# Designing a nanobody against UPF0235 protein UU76_C0008G0013

The target is the bacterial UPF0235 protein UU76_C0008G0013.

Target sequence: MRVTVFVKLKAKQEKIEKISDTELQVWLREQPVEGKANKELIKLLAKHLKVPQKNIEIISGKTSKHKILEIIM

Starting nanobody, numbered sequentially along the chain: QVQLVESGGGLVQAGDSLRLSCAASGRTFSNAAIGWFRQAPGKERERVASISTDGSRTDYADSVKGRFTISRDNAKRTLYLQMNTLKPEDTAVYYCAARLLLEPPYWGQGTQVTVSS

A model of the two together, with the target as the first chain:
């Protein structure tokens, strides 16, 4: 499935909120260091969706707060 | 609501091939994660294969790699499983599954595949 993810960094708490059937808002504690925020995003989503991290790919927006992910089961 | 209907199961001999189909109706097929699962008697349901939205990426259970091929036709809202070189160990009820974002999976009723030696 393709999911648009809106990422907010430097949050007080990690949080996931469904905006629509295809959209998530995600809050991460991580600083805006390229690569680290993306790894933490994948780790958090893998945990909540109960899928392996390898089954989550950022297909667009790797350096953007607005990302498109592909998630397979 | 997503409705899933599997077909193409049957009784075959070891070494035979089968092709399973899953017709999806209701809410969006293209926005769901989709895949094939199976459950043998006395065992837990296991993932067999999964496929990305555009079909460009697949993932398989180790036990079926090189023998099974997942594919999809988005225009027909149909998921396929080509099963080659079938073994008695492949005997199970095969389910297609669809998962929408942060929802429990939707399951078909399943199709029986029986492989005799």
């Amino acid at each position: 499935m393709r999911v648009t993810v809106f990422v907010k960094l430097k949050a007080k708490q990690e949080k996931i909120e469904k905006i629509s059937d295809t959209e998530l808002q995600v809050w991460l504690r991580e600083q805006p260091v390229e690569g680290k925020a993306n790894k933490e995003l994948i780790k958090l989503l893998a945990k909540h969706l109960k899928v392996p991290q390898k089954n989550i790919e950022i297909i667009s927006g790797k350096t953007s707060k607005h990302k498109i992910l592909e998630i397979i089961m | 609501q997503v409705q899933l209907v599997e077909s193409g199961g049957g009784l075959v001999q070891a070494g035979d091939s089968l092709r399973l189909s899953c017709a999806a109706s209701g809410r969006t097929f293209s926005n769901a994660a989709i895949g094939w699962f199976r459950q043998a008697p006395g065992k837990e349901r296991e993932r067999v294969a999964s496929i990305s939205t555009d079909g460009s990426r697949t993932d398989y259970a180790d036990s079926v790699k090189g023998r099974f091929t997942i594919s999809r036709d988005n225009a027909k809202r149909t998921l396929y499983l080509q099963m080659n070189t079938l073994k008695p160990e492949d005997t199970a009820v095969y389910y297609c599954a669809a998962r929408l974002l942060l929802e429990p999976p939707y399951w078909g009723q399943g199709t029986q595949v029986t492989v005799s030696s």

Every structure and every change in binding here comes from computation, and none has been checked by measurement.

## Around the target's Lys18 and Thr22

Q: The binder's Asp59 pairs with target Lys54, and in CDR3 Leu100 grazes target Met1, Leu101 rests against Met1, Val3 and Asp21 through Leu24, and Glu103 pairs with Lys18. Do D59E, L100M, L101M and E103P make a better predicted binder?

A: No, a worse one, so the starting design remains the template. Both salt bridges go, and Met101 loses target Met1, Asp21 and a backbone hydrogen bond to Lys18. Any of these losses could contribute.

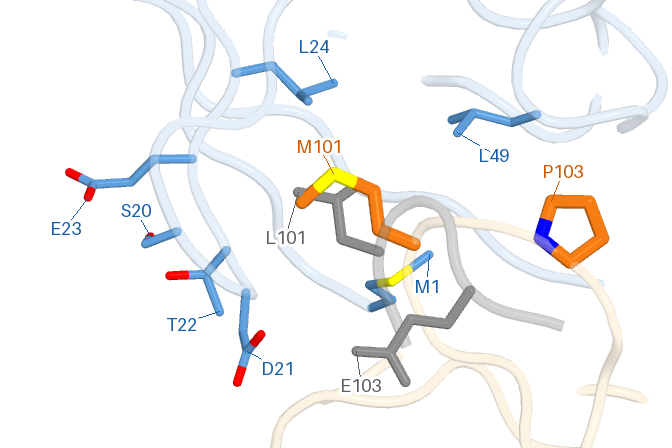
L101M and E103P near target Met1, Asp21 and Leu24, with old side chains gray, new ones orange and target residues blue. Each close-up shows one of several predicted models, with close polar atoms joined by dashes; the text follows the consensus of the predictions, so the two can differ.

Q: The binder's Asn31 lies against target Thr22, and Ser52 against target Glu70. What do N31H and S52N, with L101I and E103D in CDR3, do to the predicted strength of the complex?

A: They weaken it greatly. Asn52 hydrogen-bonds to target Glu70, but the binder's Thr53 stops doing so, and Ile101 leaves target Thr22 and Glu23. Asp103 loses the salt bridge to target Lys18, probably because it is too short.

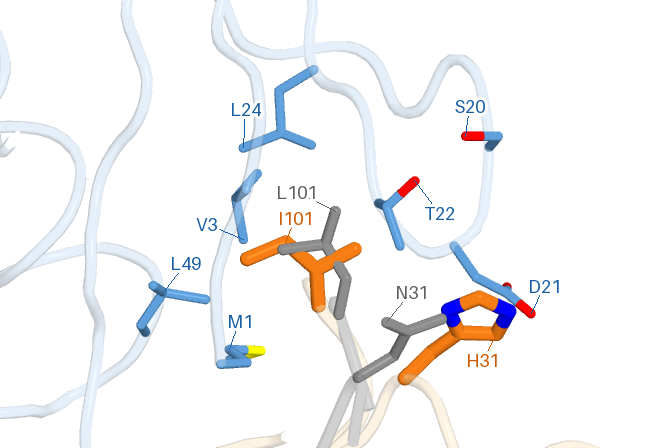
L101I and N31H near target Val3, Thr22 and Leu24.

Q: The binder's Ile34 only brushes target Met73, while Asp54 forms a salt bridge with target Arg2. Is the I34R, D54M mutant predicted to be stronger or weaker than the template?

A: Neither, it is about on par, and the template stays. The bridge disappears, but the binder's Asn31 and Thr53 gain hydrogen bonds to the target's backbone at Met1 and Arg2, which may compensate.

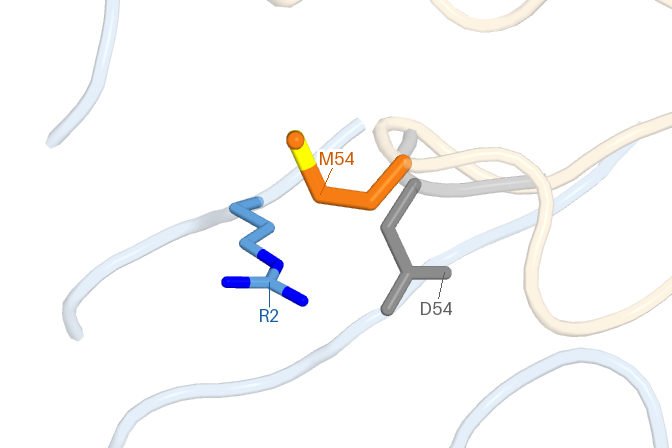
D54M beside target Arg2.

Q: The binder's Arg27 pairs with target Asp21 and Glu103 with target Lys18, though each also sits near a like charge. May I ask whether R27N and E103W are bad news for predicted binding?

A: Yes, they are. Asn27 makes no lasting contact, and Trp103 merely skims those target residues. The salt bridges together seem worth more than the repulsion that comes with them.

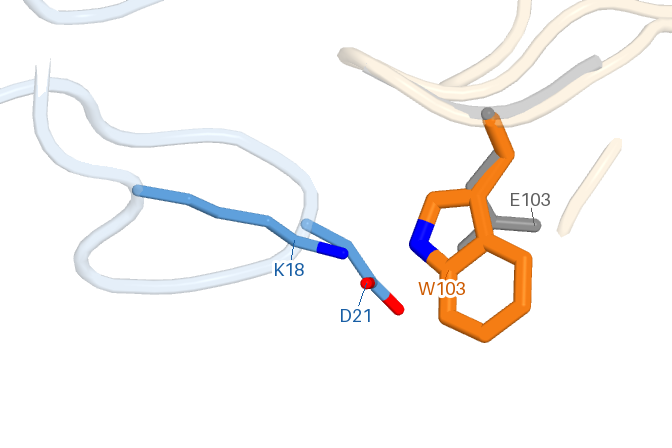
E103W near target Lys18 and Asp21.

## CDR1, CDR2 and the ends of the target chain

Q: In CDR2, Thr53 touches target Arg2 and hydrogen-bonds to Glu70. Arg57 pairs with target Glu57, bonds to the Lys54 backbone and leans on Ile72. Do T53D and R57A improve predicted binding?

A: No, they make it far worse, and no reliable pose emerges. Adding an acid and removing a base plausibly leaves the loop too negative for target Glu57 and Glu70.

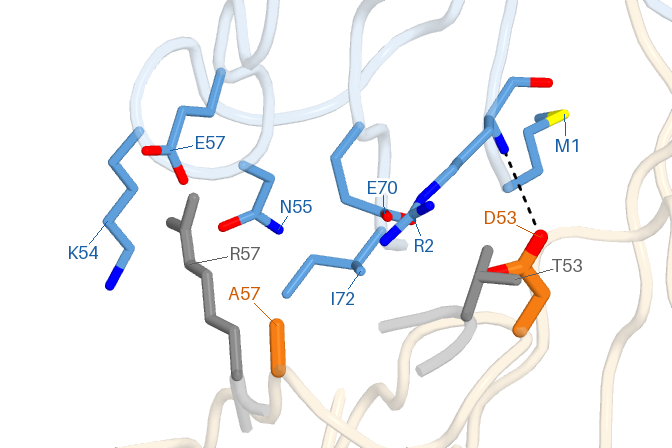
T53D and R57A near target Arg2, Glu57 and Glu70.

Q: In CDR1, Ser30 has no steady partner, and Ala33 touches target Met1 and Met73. What do S30I and A33L do to the modelled strength of the complex?

A: They strengthen it, and this mutant becomes the template. Leu33 keeps both methionines and adds target Ile71 and Ile72, while Ile30 still has no partner. The larger side chain at 33 probably fills hydrophobic space, although it is not tested alone. The gain comes even though the binder's Thr53 loses its bonds to target Glu70.

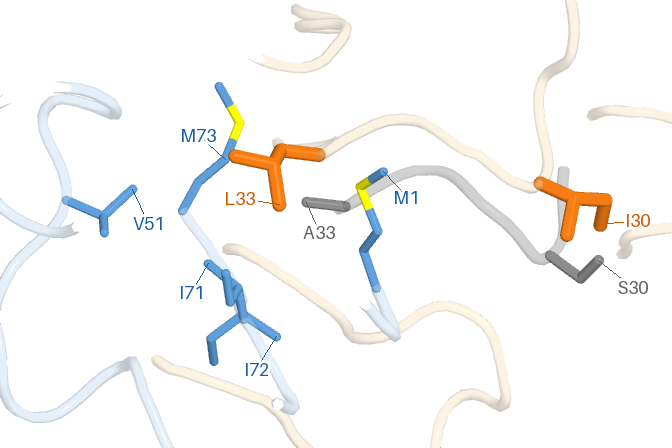
A33L and S30I near target Met1, Ile71, Ile72 and Met73.

Q: The binder's Asn31 meets target Thr22, Ile34 brushes target Met73, and Ala98 and Pro104 have no stable contacts. Is the N31D, I34V, A98I, P104D mutant a stronger or weaker predicted binder?

A: Stronger, and all four substitutions enter the template. Their own contacts hardly change and do not explain the gain. Elsewhere, the binder's Arg47 reaches target Met73 and Leu102 reaches target Leu49, so the loops may be seated better.

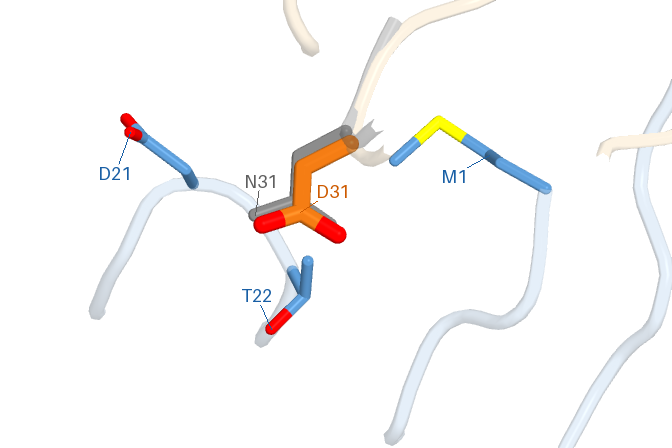
N31D near target Met1, Asp21 and Thr22.

Q: The binder's Asp31 rests on target Thr22, and Ser52 lies lightly against target Met1, Glu70 and Ile72. Are D31S and S52Y bad news for predicted binding?

A: Yes, very bad. Ser31 keeps only faint contacts. Tyr52 hydrogen-bonds to target Glu57 and presses on Glu70 and Ile72, but the binder's Ser50 stops packing against target Met73, and Asp59 loses a bond to target Asn55. The ring may crowd its neighbours.

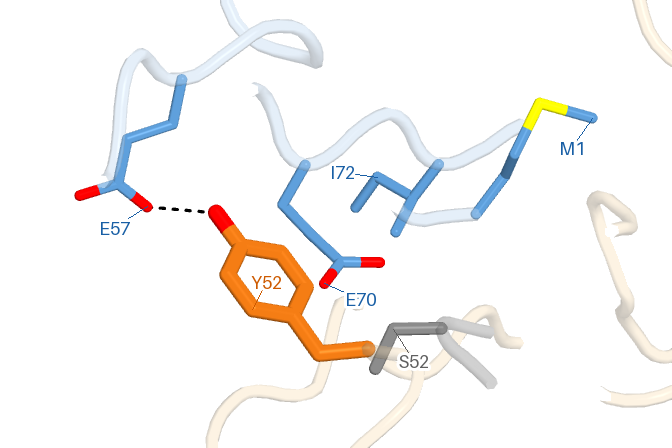
S52Y near target Glu57, Glu70 and Ile72.

Q: The binder's Leu33 sits among target Met1, Ile71, Ile72 and Met73, while Arg99 bonds to the target's Leu49 backbone and touches Met73. Do L33D and R99Y give a better predicted binder?

A: No, a far worse one. The pose shifts, Asp33 holds only target Met1, and Tyr99 loses the backbone bond. A charge in such a hydrophobic site is probably costly, though either substitution could be responsible.

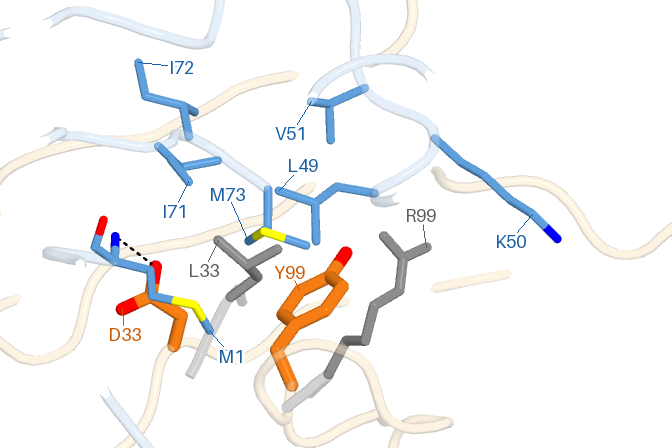
L33D and R99Y near target Met1, Leu49 and Met73.

Q: The binder's Asp31 contacts target Thr22, and Ala97 just reaches target Met73. What do D31S and A97N do to predicted strength?

A: Nothing notable, so the template is kept. Ser31 and Asn97 both touch the target only lightly. Since D31S is tolerated here, S52Y is the likelier cause of the earlier drop.

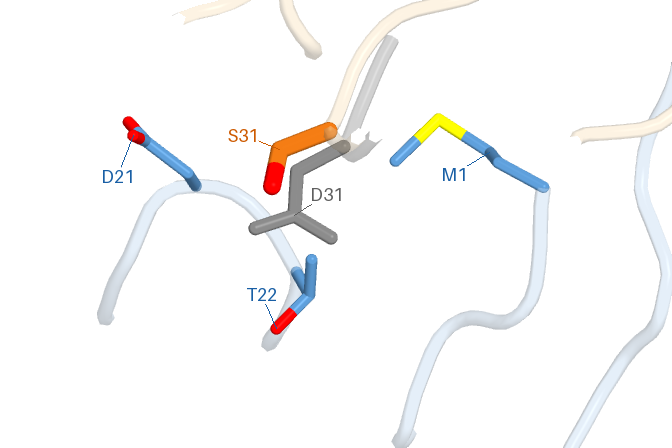
D31S near target Met1, Asp21 and Thr22.

Q: The binder's Ile30 and Thr53 graze target Met1, Val34 grazes Met73, and Arg57 holds target Glu57 and the Lys54 backbone. Is the I30F, V34L, T53Y, R57T mutant computed to be stronger or weaker?

A: Much weaker. Neither new ring finds a partner, Leu34 stays marginal, and Thr57 only skims target Ile72. Losing the long, charged arginine is a likely cause, though not an isolated one.

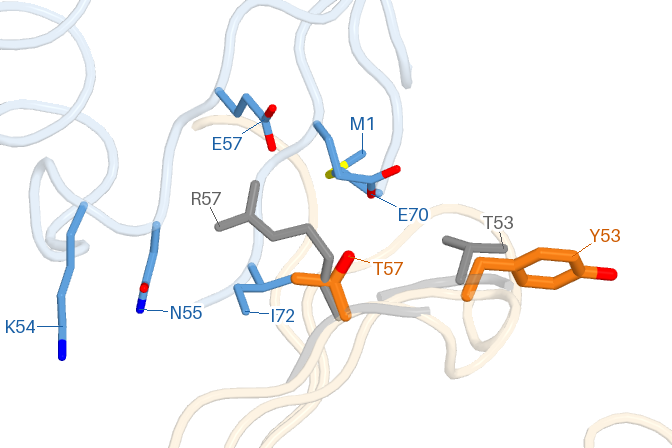
R57T and T53Y near target Lys54, Glu57 and Ile72.

Q: With the binder's Asp31 against target Thr22 and Ala32 brushing target Met1, may I ask whether D31L and A32P are bad news for modelled binding?

A: Yes, the loss is large. Leu31 keeps target Thr22, but Pro32 loses touch, and the binder's Arg27 parts from target Asp21. Proline restricts the backbone and may distort CDR1.

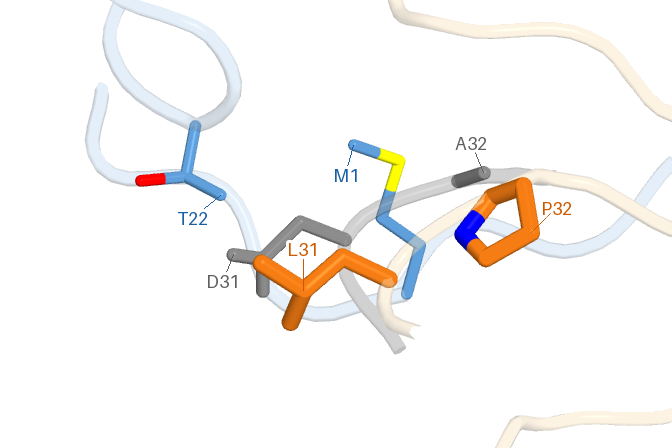
D31L and A32P near target Met1 and Thr22.

## CDR3 and the target's Leu24 and Leu49

Q: The binder's Leu101 contacts target Met1, Val3, Lys18, Thr22, Leu24 and Leu49, and Leu102 shares this patch, extending to Ile16 and His48. Do L101N and L102R make a better predicted binder?

A: No, a far worse one, with no dependable pose. Polar and charged side chains presumably cannot replace leucines on this largely nonpolar surface.

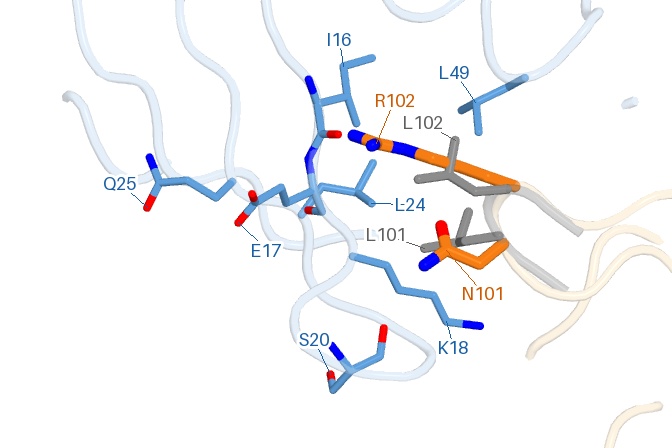
L101N and L102R laid onto the template's pose, near target Ile16, Leu24 and Leu49.

Q: The binder's Ile30 is at the edge of target Met1, and Leu102 covers target Ile16, Lys18, Leu24, His48 and Leu49. What do I30F and L102S do to predicted strength?

A: They weaken it. Phe30 makes no steady contact, and Ser102 keeps only target His48, now with a hydrogen bond. That bond probably cannot repay the lost hydrophobic packing.

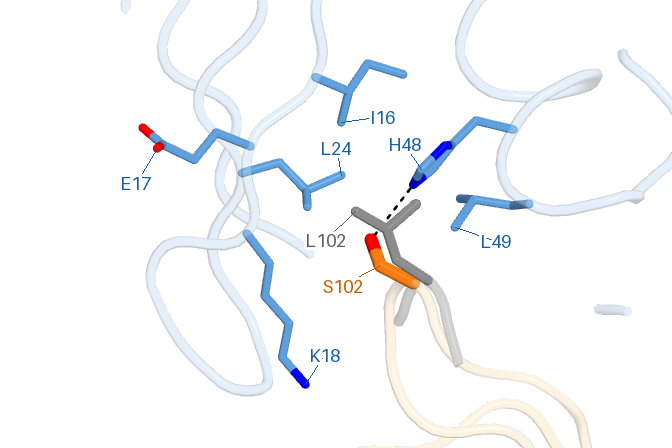
L102S near target Leu24, His48 and Leu49.

Q: The binder's Arg99 bonds to the target's Leu49 backbone and touches Met73, while Leu100 grazes target Lys18. Is the R99Q, L100Y mutant a stronger or weaker predicted binder?

A: Stronger, and it becomes the template. Gln99 preserves the backbone bond, and Tyr100 has no lasting partner. The binder's Ala97 settles against target Met73 and Leu102 adds target Glu17, although Arg27 loses its salt bridge. Shedding a positive charge near target Lys50 may help, but the contacts leave the cause open.

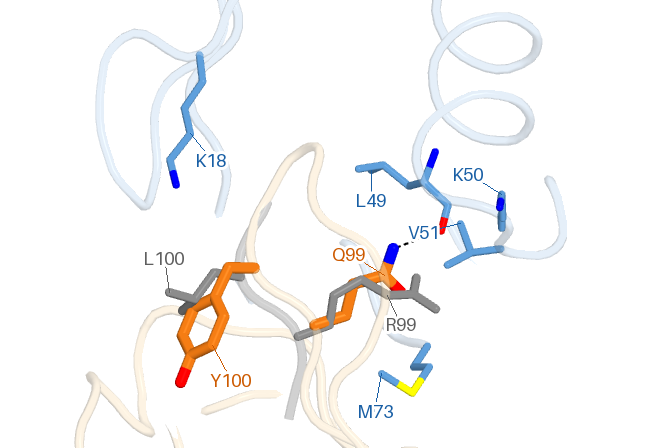
R99Q and L100Y near target Lys18, Leu49 and Lys50.

## From the target's Lys50 to Met73

Q: The binder's Val34 and Gly35 brush target Met73, Ser50 bonds to that residue's backbone, and Asp104 now pairs with target Lys50. Are V34I, G35N, S50D and D104T bad news for predicted binding?

A: Yes, very bad, and the pose becomes uncertain. Asn35 may crowd the site, Asp50 may repel the carboxylate that ends the modelled target at Met73, and Thr104 cannot form a salt bridge.

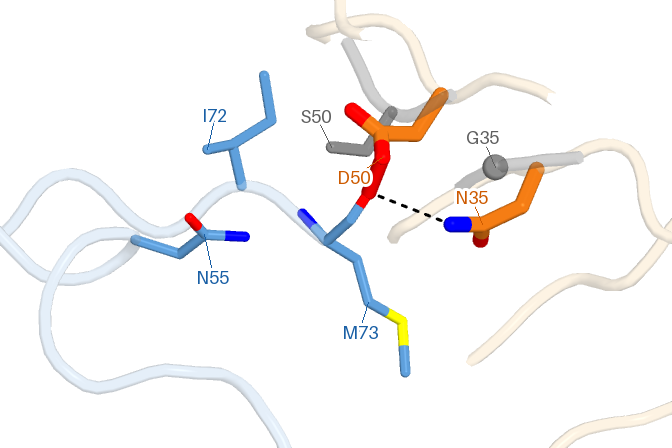
S50D and G35N near target Asn55, Ile72 and Met73.

Q: The binder's Ser52 lightly meets target Met1, Glu70 and Ile72, and Arg57 engages target Lys54, Glu57 and Ile72. Do S52P and R57Y improve predicted binding?

A: No, they worsen it. Both new residues lie against target Ile72, but the arginine's hydrogen bond and salt bridge are gone. Nonpolar contact seems a poor replacement, and proline may also strain CDR2.

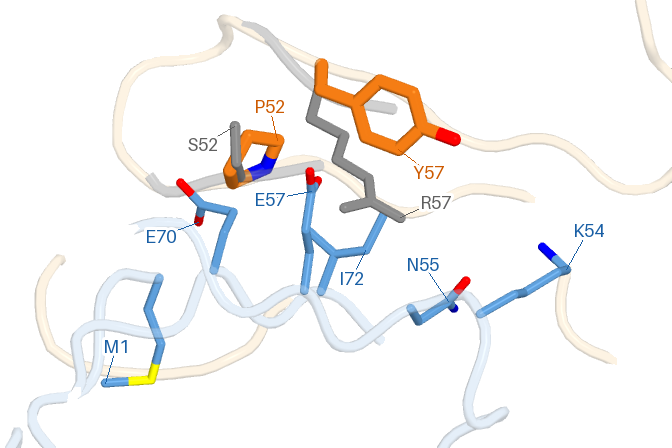
R57Y and S52P near target Lys54, Glu57 and Ile72.

Q: The binder's Thr53 grazes target Met1, Ile98 grazes Met73, Gln99 bonds to the target's Leu49 backbone, and Pro105 has no steady partner. What do T53S, I98A, Q99L and P105Y do to computed strength?

A: They weaken it. Ser53 and Ala98 stay marginal, and Tyr105 gains contacts with target Lys50 and Met73. Leu99, however, has no side-chain donor for the backbone bond, a loss that may outweigh those gains.

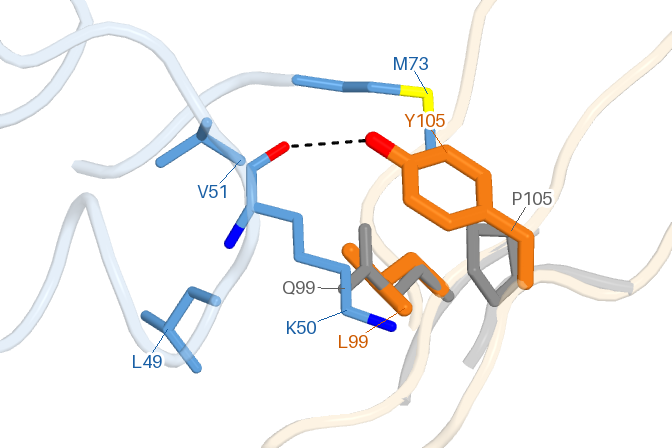
Q99L and P105Y near target Leu49, Lys50 and Met73.

## What this target wants

The best design carries S30I, N31D, A33L, I34V, A98I, R99Q, L100Y and P104D. It has a confidently modelled interface and is predicted to bind far better than the starting nanobody.

Final sequence: QVQLVESGGGLVQAGDSLRLSCAASGRTFIDALVGWFRQAPGKERERVASISTDGSRTDYADSVKGRFTISRDNAKRTLYLQMNTLKPEDTAVYYCAIQYLLEDPYWGQGTQVTVSS

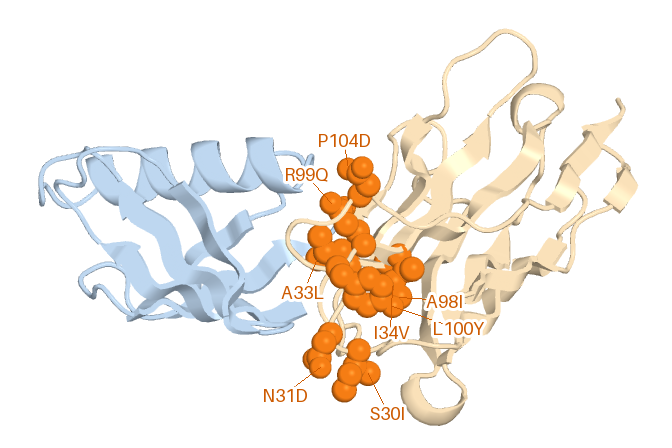
The final complex, with the target pale blue, the binder pale orange and the side chains that differ from the start as orange spheres.

Most substitutions come in groups, so preferences at single positions are inferences. The predictions favor leucine at binder position 33, against target Met1 and Ile71 to Met73, and at 101 and 102, over the patch around target Val3, Ile16, Leu24 and Leu49. The binder's Phe37, Arg47, Ser50 and Ala97 complete the setting for target Met73.

Around these hydrophobic contacts, they favor a hydrogen-bond donor such as glutamine at 99 for the target's Leu49 backbone, arginine at 57 for the target's Glu57 and Lys54 backbone, and acids at 59, 103 and 104 for target Lys54, Lys18 and Lys50. Binder positions 31 and 54 appear more forgiving.

They disfavor polar or charged replacements for the three leucines, anything larger than serine at 52, and the loss of the binder's Arg57 or Glu103. Proline at 32 and aspartate at 50 also look risky.